# Side-chain replacements in a minibinder against a Paucidesulfovibrio ribosome-associated protein

The target was a ribosome-associated protein from Paucidesulfovibrio, or possibly one domain of it: MDDTLFSKSRSQKKRDSKELQAMGEQLAALTREELRPLDLPVDLLTALDELRTLSKHEAKRRQAQFVGKLMRGIDPEPIRDFLSSRGQAKAEADSAFHEVERLREKLLQGEDAPLDAFFDAHPQADRQHLRQLVRNARLELAKGKPPKNSRALFRALRETMQNQD

The starting design was a helical minibinder of 77 residues: MTREEAIALIDELVERYRELAAGEVDEEVSEEASRVGYEANMAARRNGLDVEEVRRALQDANRKIMRKLDELIERLR

Structure prediction before any mutation:
């Protein structure tokens, strides 16, 4: 593969160096096991371990600069792609969680239409079971009881979304 | 378990569900019915049986339970 597609100015190389240090700090937030797919050099992994364990501000700053220096010796593209796809997966998971929570809230308020829309989007859903869980949760709420069925409803909705068919 | 054993278990669970639906429905009865219905569906799925047949077998009893629950919830308002 020809790697000469882009020529960079001195000012661009300086910005790239700051990006490498930032990437190194992101990698230090991950464990060795989480970093395994990247197949990083041992000296970089050791430096990341040290950065991860340091607590003093001055020492941490110096170690982060050292990590950034080591990162100049490797191709940053696989690291950038790895970090990007982890961020996307987390954002998607957070969005799904909030969607289920909002749906449950509407169902507990007495709205049935949101559940019908959910069934249209998830034909694999156990409609009878979910409809009954909604009533059980509404009943416990009306009696002021602990939210046992409300939590069961959340889990069932979440599991239905996770079980694609 | 064998296919015949799974069918017998499902028949028992369906009959239990119908019994719960026929009596007075309170919070405990509804929770038991939900568990029994879920168990019948899972037994069918795990043994390669038609989950839609179980759903149809439970349909009338499920409608009775749902109606009784809606009435109970309305009285508590």

The site was a largely helical stretch of the target from about Asp126 to Asn149, rich in amide and basic side chains, with Leu139 and Ala142 offering nonpolar surface. The binder met it mainly with helices 2 and 3. Throughout, residues numbered above 100 belong to the target and all others to the binder. All structures and outcomes were computed rather than measured, with effects on binding inferred from models of the complex.

## Helix 2 and neighbouring positions

With Ser30→Gly in helix 2, predicted binding moved upward. The serine had hydrogen-bonded to the target's Asn136 and, through its backbone, to Gln132. Glycine reached both through its backbone, so removing the side chain may have let the helix settle closer to these amides. This candidate became the running best.

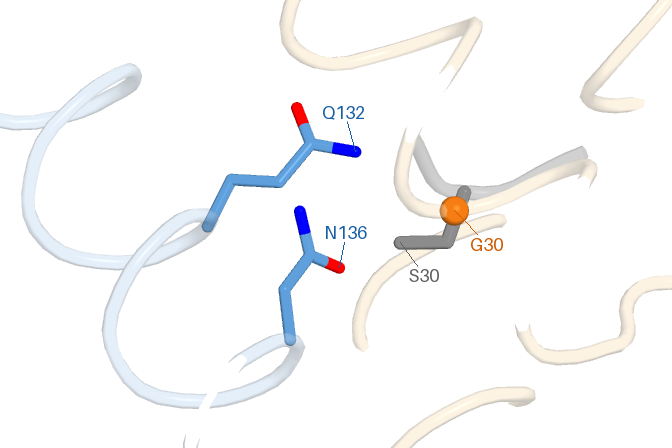
Ser30→Gly beside Gln132 and Asn136, with the old side chain in gray, the new residue in orange and the target's residues in blue. Only one of the repeated predictions is pictured each time, with dashes for its possible hydrogen bonds; the text counts only contacts that most of the models share.

According to the prediction, Glu74→Ala made the binder no better or worse at holding the target. Neither residue at this helix 3 position made a lasting contact with the target, and the replacement was not kept.

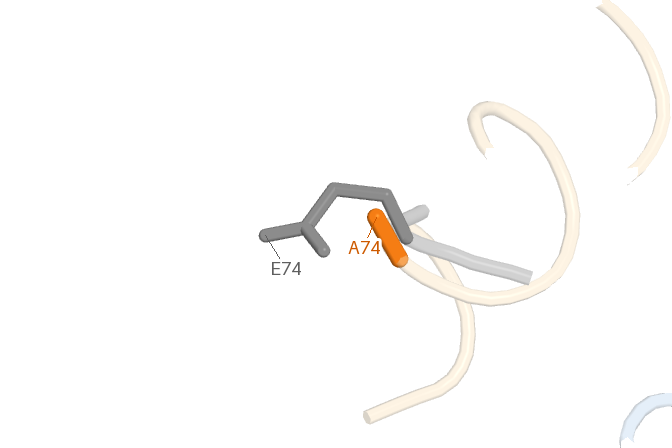
Glu74→Ala, with no target residue near enough to be drawn.

Modelled binding with Glu31→Asp held about level. The shorter acid kept the salt bridge to the target's Lys148 and the hydrogen bond to Asn149. It gave up packing against Asn149 but also escaped the like charge of Glu140, changes that may have offset each other. Glu31 stayed.

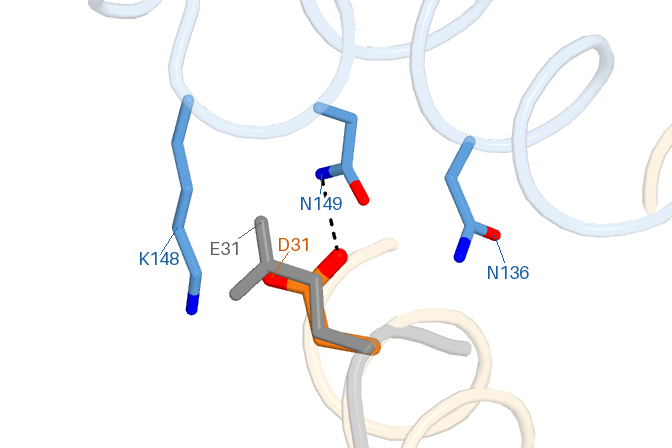
Glu31→Asp with the target's Asn136, Lys148 and Asn149.

In the variant combining Tyr17→Gln and Glu31→Asp, predicted recognition of the target was far poorer than in the running best. Tyr17, in helix 1, had hydrogen-bonded to the target's Gln132, but the variant could not be placed reliably. Since Asp31 alone had been tolerated, suspicion fell on the loss of tyrosine, whose ring may also have supported the binder's helices.

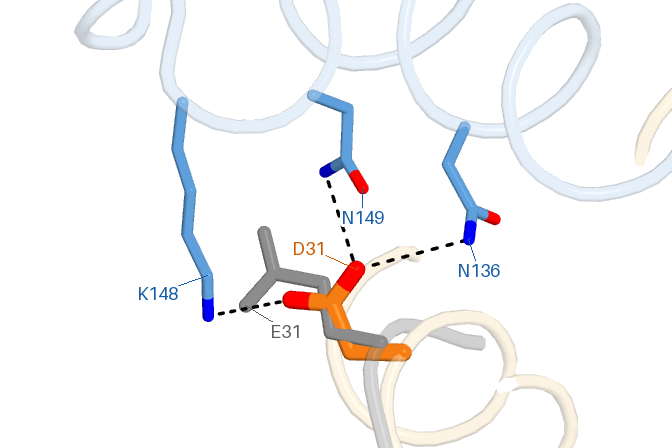
The Glu31→Asp replacement of this pair, with the target's Asn136, Lys148 and Asn149.

Leu58→Phe in helix 3 was expected to leave affinity essentially intact. Both hydrophobic side chains only grazed the target's Gln128, so the larger ring apparently found nothing more to grip. Leucine was retained.

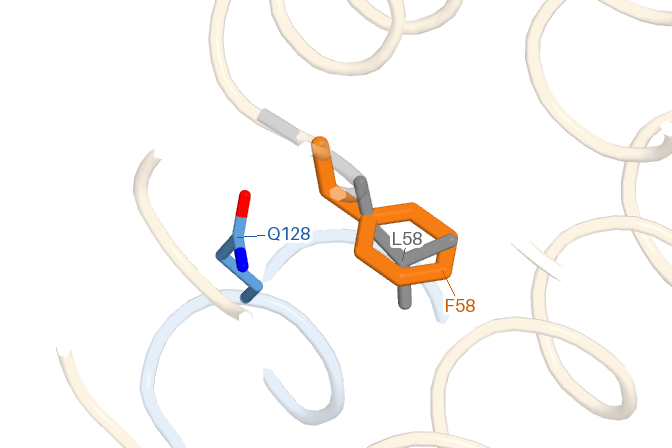
Leu58→Phe near the target's Gln128.

The Glu27→Lys variant was dropped, being predicted to bind far worse. Glu27, in helix 2, had lain against the target's Leu139 and Lys145 and formed a salt bridge with the latter. No dependable arrangement emerged for the variant. Reversing the charge probably turned attraction into repulsion, outweighing any relief from the nearby Glu140.

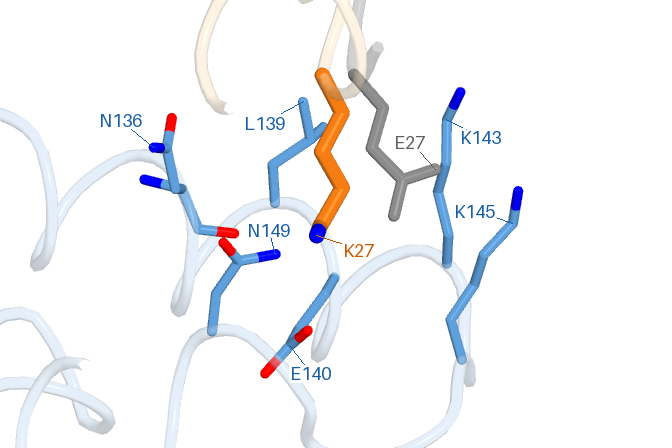
Glu27→Lys laid onto the earlier design's pose, with target residues including Leu139, Glu140, Lys143 and Lys145.

With Tyr17→Ala and Asn62→Asp together, predicted binding moved sharply downward. Alanine lost the tyrosine's hydrogen bond to the target's Gln132, while Asp62 in helix 3 bonded to Gln132 instead of packing against Gln128. The binder shifted, breaking the hydrogen bonds from Gly30 to Gln132 and from Asn41 to Asp126. Neither replacement could be blamed alone, and neither was kept.

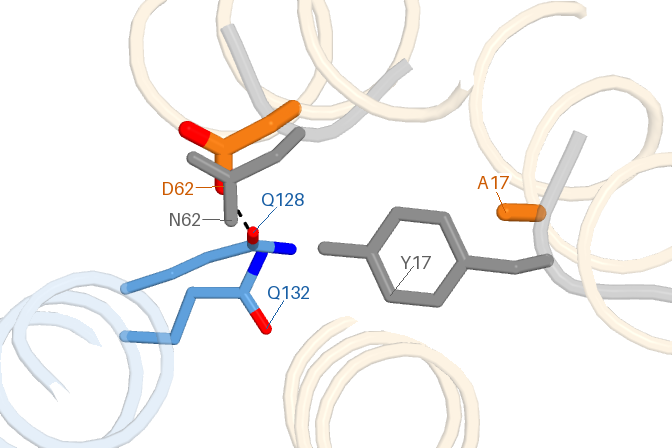
Asn62→Asp and Tyr17→Ala with the target's Gln128 and Gln132.

## The Asp126 edge, the Arg135–Leu139 patch and their surroundings

According to the prediction, Asn41→Gly with Ile65→Leu made the binder better at holding the target. Glycine in helix 2 surrendered the hydrogen bond to the target's Asp126, and Leu65 in helix 3 only brushed Gln132, as isoleucine had. Meanwhile the binder's Arg55 came to rest against Asp126 and formed a salt bridge with it. Removing the asparagine may have made room for this pairing, although the replacements were never separated. Both entered the running best.

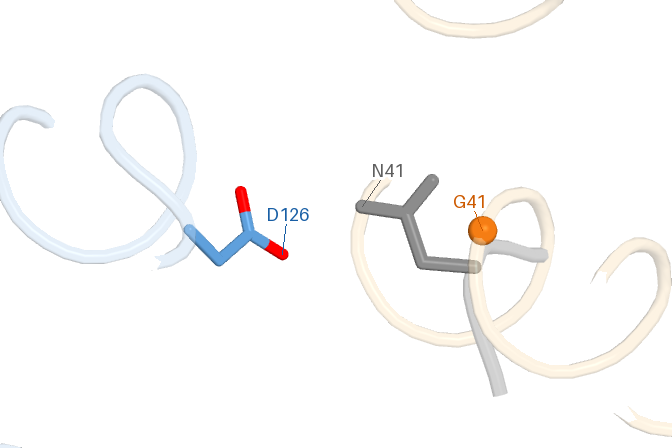
Asn41→Gly, one replacement of the pair, beside the target's Asp126.

Modelled binding with Glu74→Ala, tried again on this new background, held about steady. The position still made no stable contact, and although Arg55 no longer packed against the target's Asp126, this had little apparent effect. The running best was unchanged.

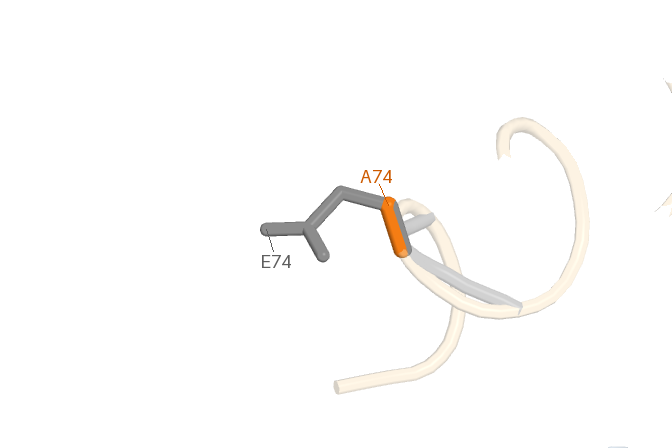
Glu74→Ala on the new background, with no target residue within drawing range.

In the variant carrying Leu69→Phe and Asp70→Pro, predicted recognition was much poorer than in the running best. Both original helix 3 residues had leaned on the target's Arg135, with Asp70 also forming a salt bridge, and the variant's placement was uncertain. Proline removes that charge and tends to disrupt helices, but this candidate alone could not apportion the loss. The pair was discarded.

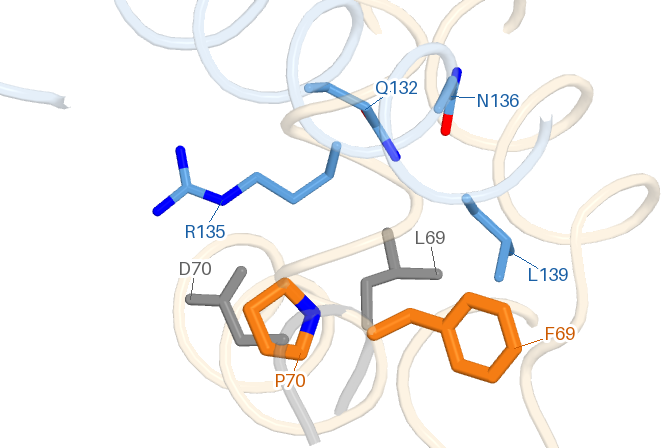
Leu69→Phe and Asp70→Pro laid onto the earlier design's pose, with the target's Gln132, Arg135, Asn136 and Leu139.

Asp26→Glu was expected to lower affinity greatly and was not kept. Asp26, in the loop before helix 2, had only skimmed the target's Leu139, yet the variant yielded no trustworthy complex. The contacts did not explain this. A short aspartate can stabilise the start of a helix, so the cause may have lain within the binder.

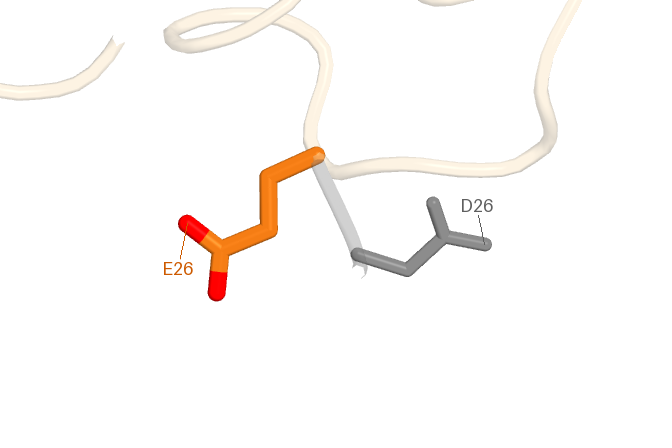
Asp26→Glu laid onto the earlier design's pose, with no target residue close enough to appear.

The variant with Leu69→Phe alone was kept, being predicted to bind better. Leucine had packed against the target's Arg135, whereas phenylalanine covered Leu139 as well, plausibly because a broad ring suits both an arginine's flat surface and a nonpolar neighbour. Ala33 now rested on Gln132, Ser34 bonded to His129 through its backbone, and Glu31 was no longer close to Glu140. The hydrogen bonds from Tyr17 and Gly30 to Gln132 disappeared, so they were evidently dispensable here. This new running best also implicated proline in the earlier pair's loss.

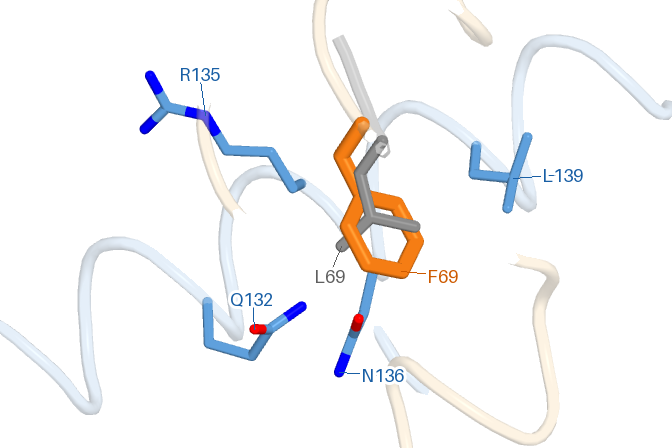
Leu69→Phe with the target's Gln132, Arg135, Asn136 and Leu139.

## Helix 3 and the loop before helix 2

With Arg55→Glu and Asn62→Glu together, predicted binding moved steeply downward. Glu55 kept the backbone hydrogen bond to the target's Gln128 but lost the arginine's packing there. Asn62 had packed against Gln128 and bonded to its backbone; Glu62 still hydrogen-bonded to that residue and gained packing and a salt bridge with Arg131. The new ion pair did not rescue the candidate, perhaps because position 55 now brought an acid near Asp126. Both replacements were set aside.

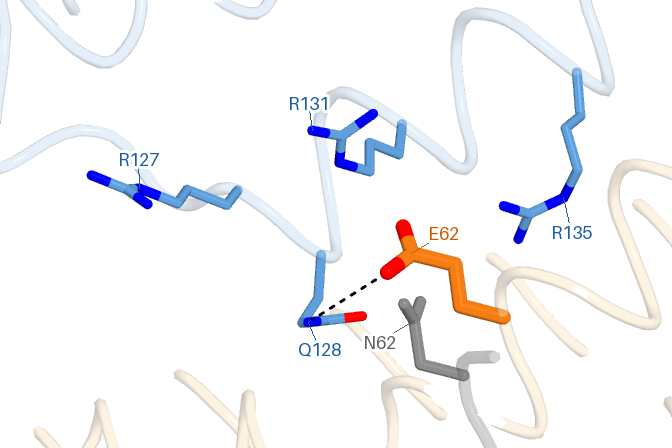
Asn62→Glu, one replacement of the pair, with the target's Arg127, Gln128, Arg131 and Arg135.

According to the prediction, Leu58→Gln made the binder far worse at holding the target. Leucine's contact with the target's Gln128 had been marginal, which did not account for the variant's lack of a settled position. As phenylalanine had been tolerated earlier, a hydrophobic side chain may have been needed for the binder's own packing. Leu58 stayed.

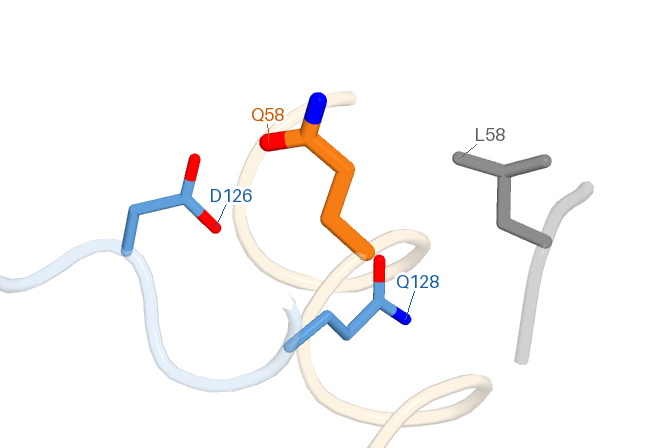
Leu58→Gln laid onto the earlier design's pose, near the target's Asp126 and Gln128.

Modelled binding with Glu27→Asp and Arg55→Leu worsened severely. Glu27 had packed against the target's Leu139 and Lys143 while pairing with Lys145, and Arg55 had lain along Gln128. The variant could not be positioned with any certainty. Aspartate may have been too short, or leucine a poor match for the polar edge, but their effects were inseparable and neither was kept.

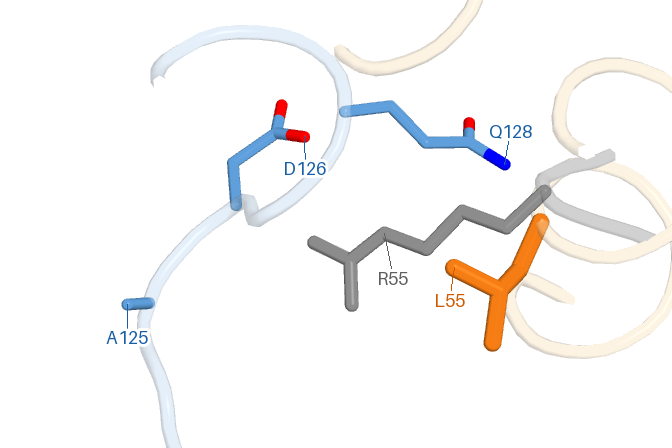
Arg55→Leu, one replacement of the pair, laid onto the earlier design's pose with the target's Ala125, Asp126 and Gln128.

In the Ile73→Asp variant, predicted recognition was far poorer than in the running best. Isoleucine in helix 3 had nestled against the target's Arg135, Arg138 and Leu139. The variant bound in a different pose, with Asp73 forming salt bridges to Arg151 and Arg155. The original patch apparently needed nonpolar packing despite its arginines, and isoleucine was retained.

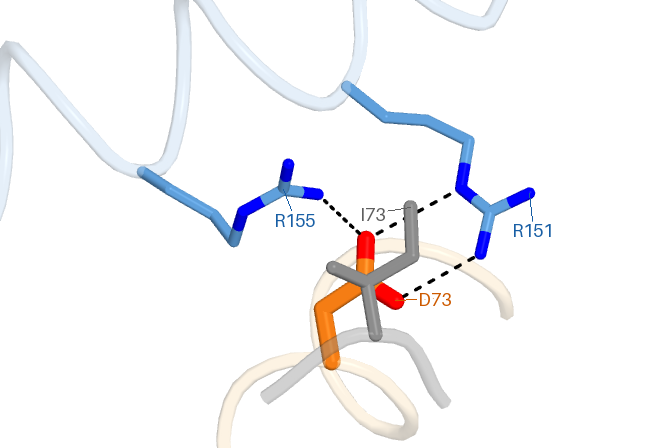
Ile73→Asp with the old binder laid onto the new pose, beside the target's Arg151 and Arg155.

Arg55→Asp was expected to lower affinity drastically and was rejected. Arginine had packed against the target's Gln128 and bonded to it through the backbone, whereas the variant had no credible placement. A short acid would offer less packing surface and could repel Asp126. This isolated replacement supported the idea that losing arginine had contributed to the losses in both earlier pairs involving position 55.

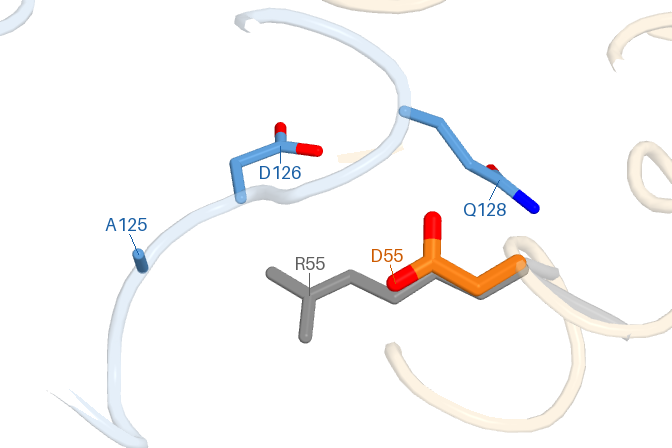
Arg55→Asp laid onto the earlier design's pose, with the target's Ala125, Asp126 and Gln128.

The Asp26→Tyr variant was dropped, being predicted to bind much worse. As with glutamate here, no reliable complex was obtained, and aspartate's faint contact with the target's Leu139 offered no explanation. That such different side chains both fared badly suggested a role for Asp26 in shaping the loop.

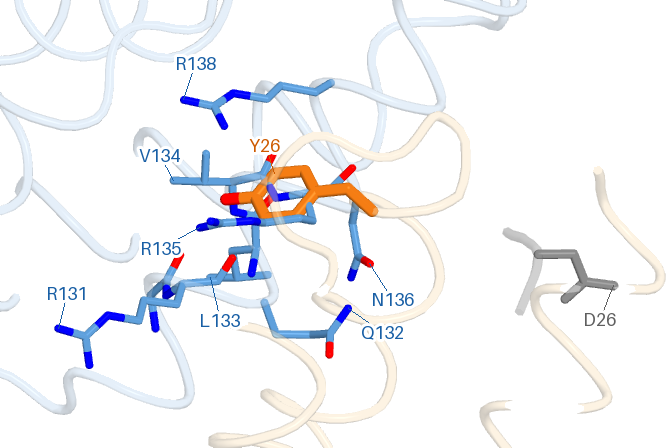
Asp26→Tyr laid onto the earlier design's pose, with target residues including Arg131, Gln132, Arg135 and Arg138.

## The interface as a whole

The best design overall carried Ser30→Gly, Asn41→Gly, Ile65→Leu and Leu69→Phe. Its interface was modelled with confidence, and it was predicted to bind far better than the starting design.

Its sequence was: MTREEAIALIDELVERYRELAAGEVDEEVGEEASRVGYEAGMAARRNGLDVEEVRRALQDANRKLMRKFDELIERLR

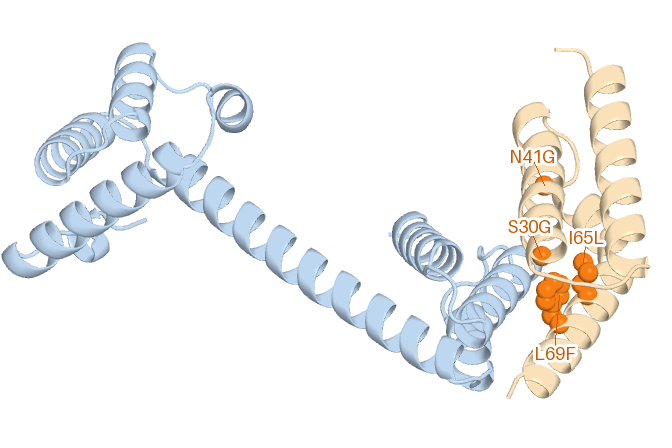
The final complex, with the target in pale blue, the binder in pale orange and the side chains that differ from the start as orange spheres.

The predictions favoured a hydrophobic face on helix 3, with an aromatic ring at position 69 and isoleucine at 73 covering the target's Arg135 and Leu139. Met66, Leu72 and Leu76, never varied, extended this face from Arg131 to Lys143. Around it, the favoured designs had Glu27 against Lys145, either acid at position 31 against Lys148, and Asp70 against Arg135. Arg55 and Asn62 held Gln128, Ser34 and Tyr38 met His129, and glycine suited position 30 beside Asn136. Gly41 and Leu65 were supported only as a pair.

The predictions argued against lysine at position 27, an acid at 55 or 73 and, by inference, proline at 70. They also favoured keeping Asp26, a hydrophobic residue at 58 and probably Tyr17, even though these contributed little direct contact in the final complex.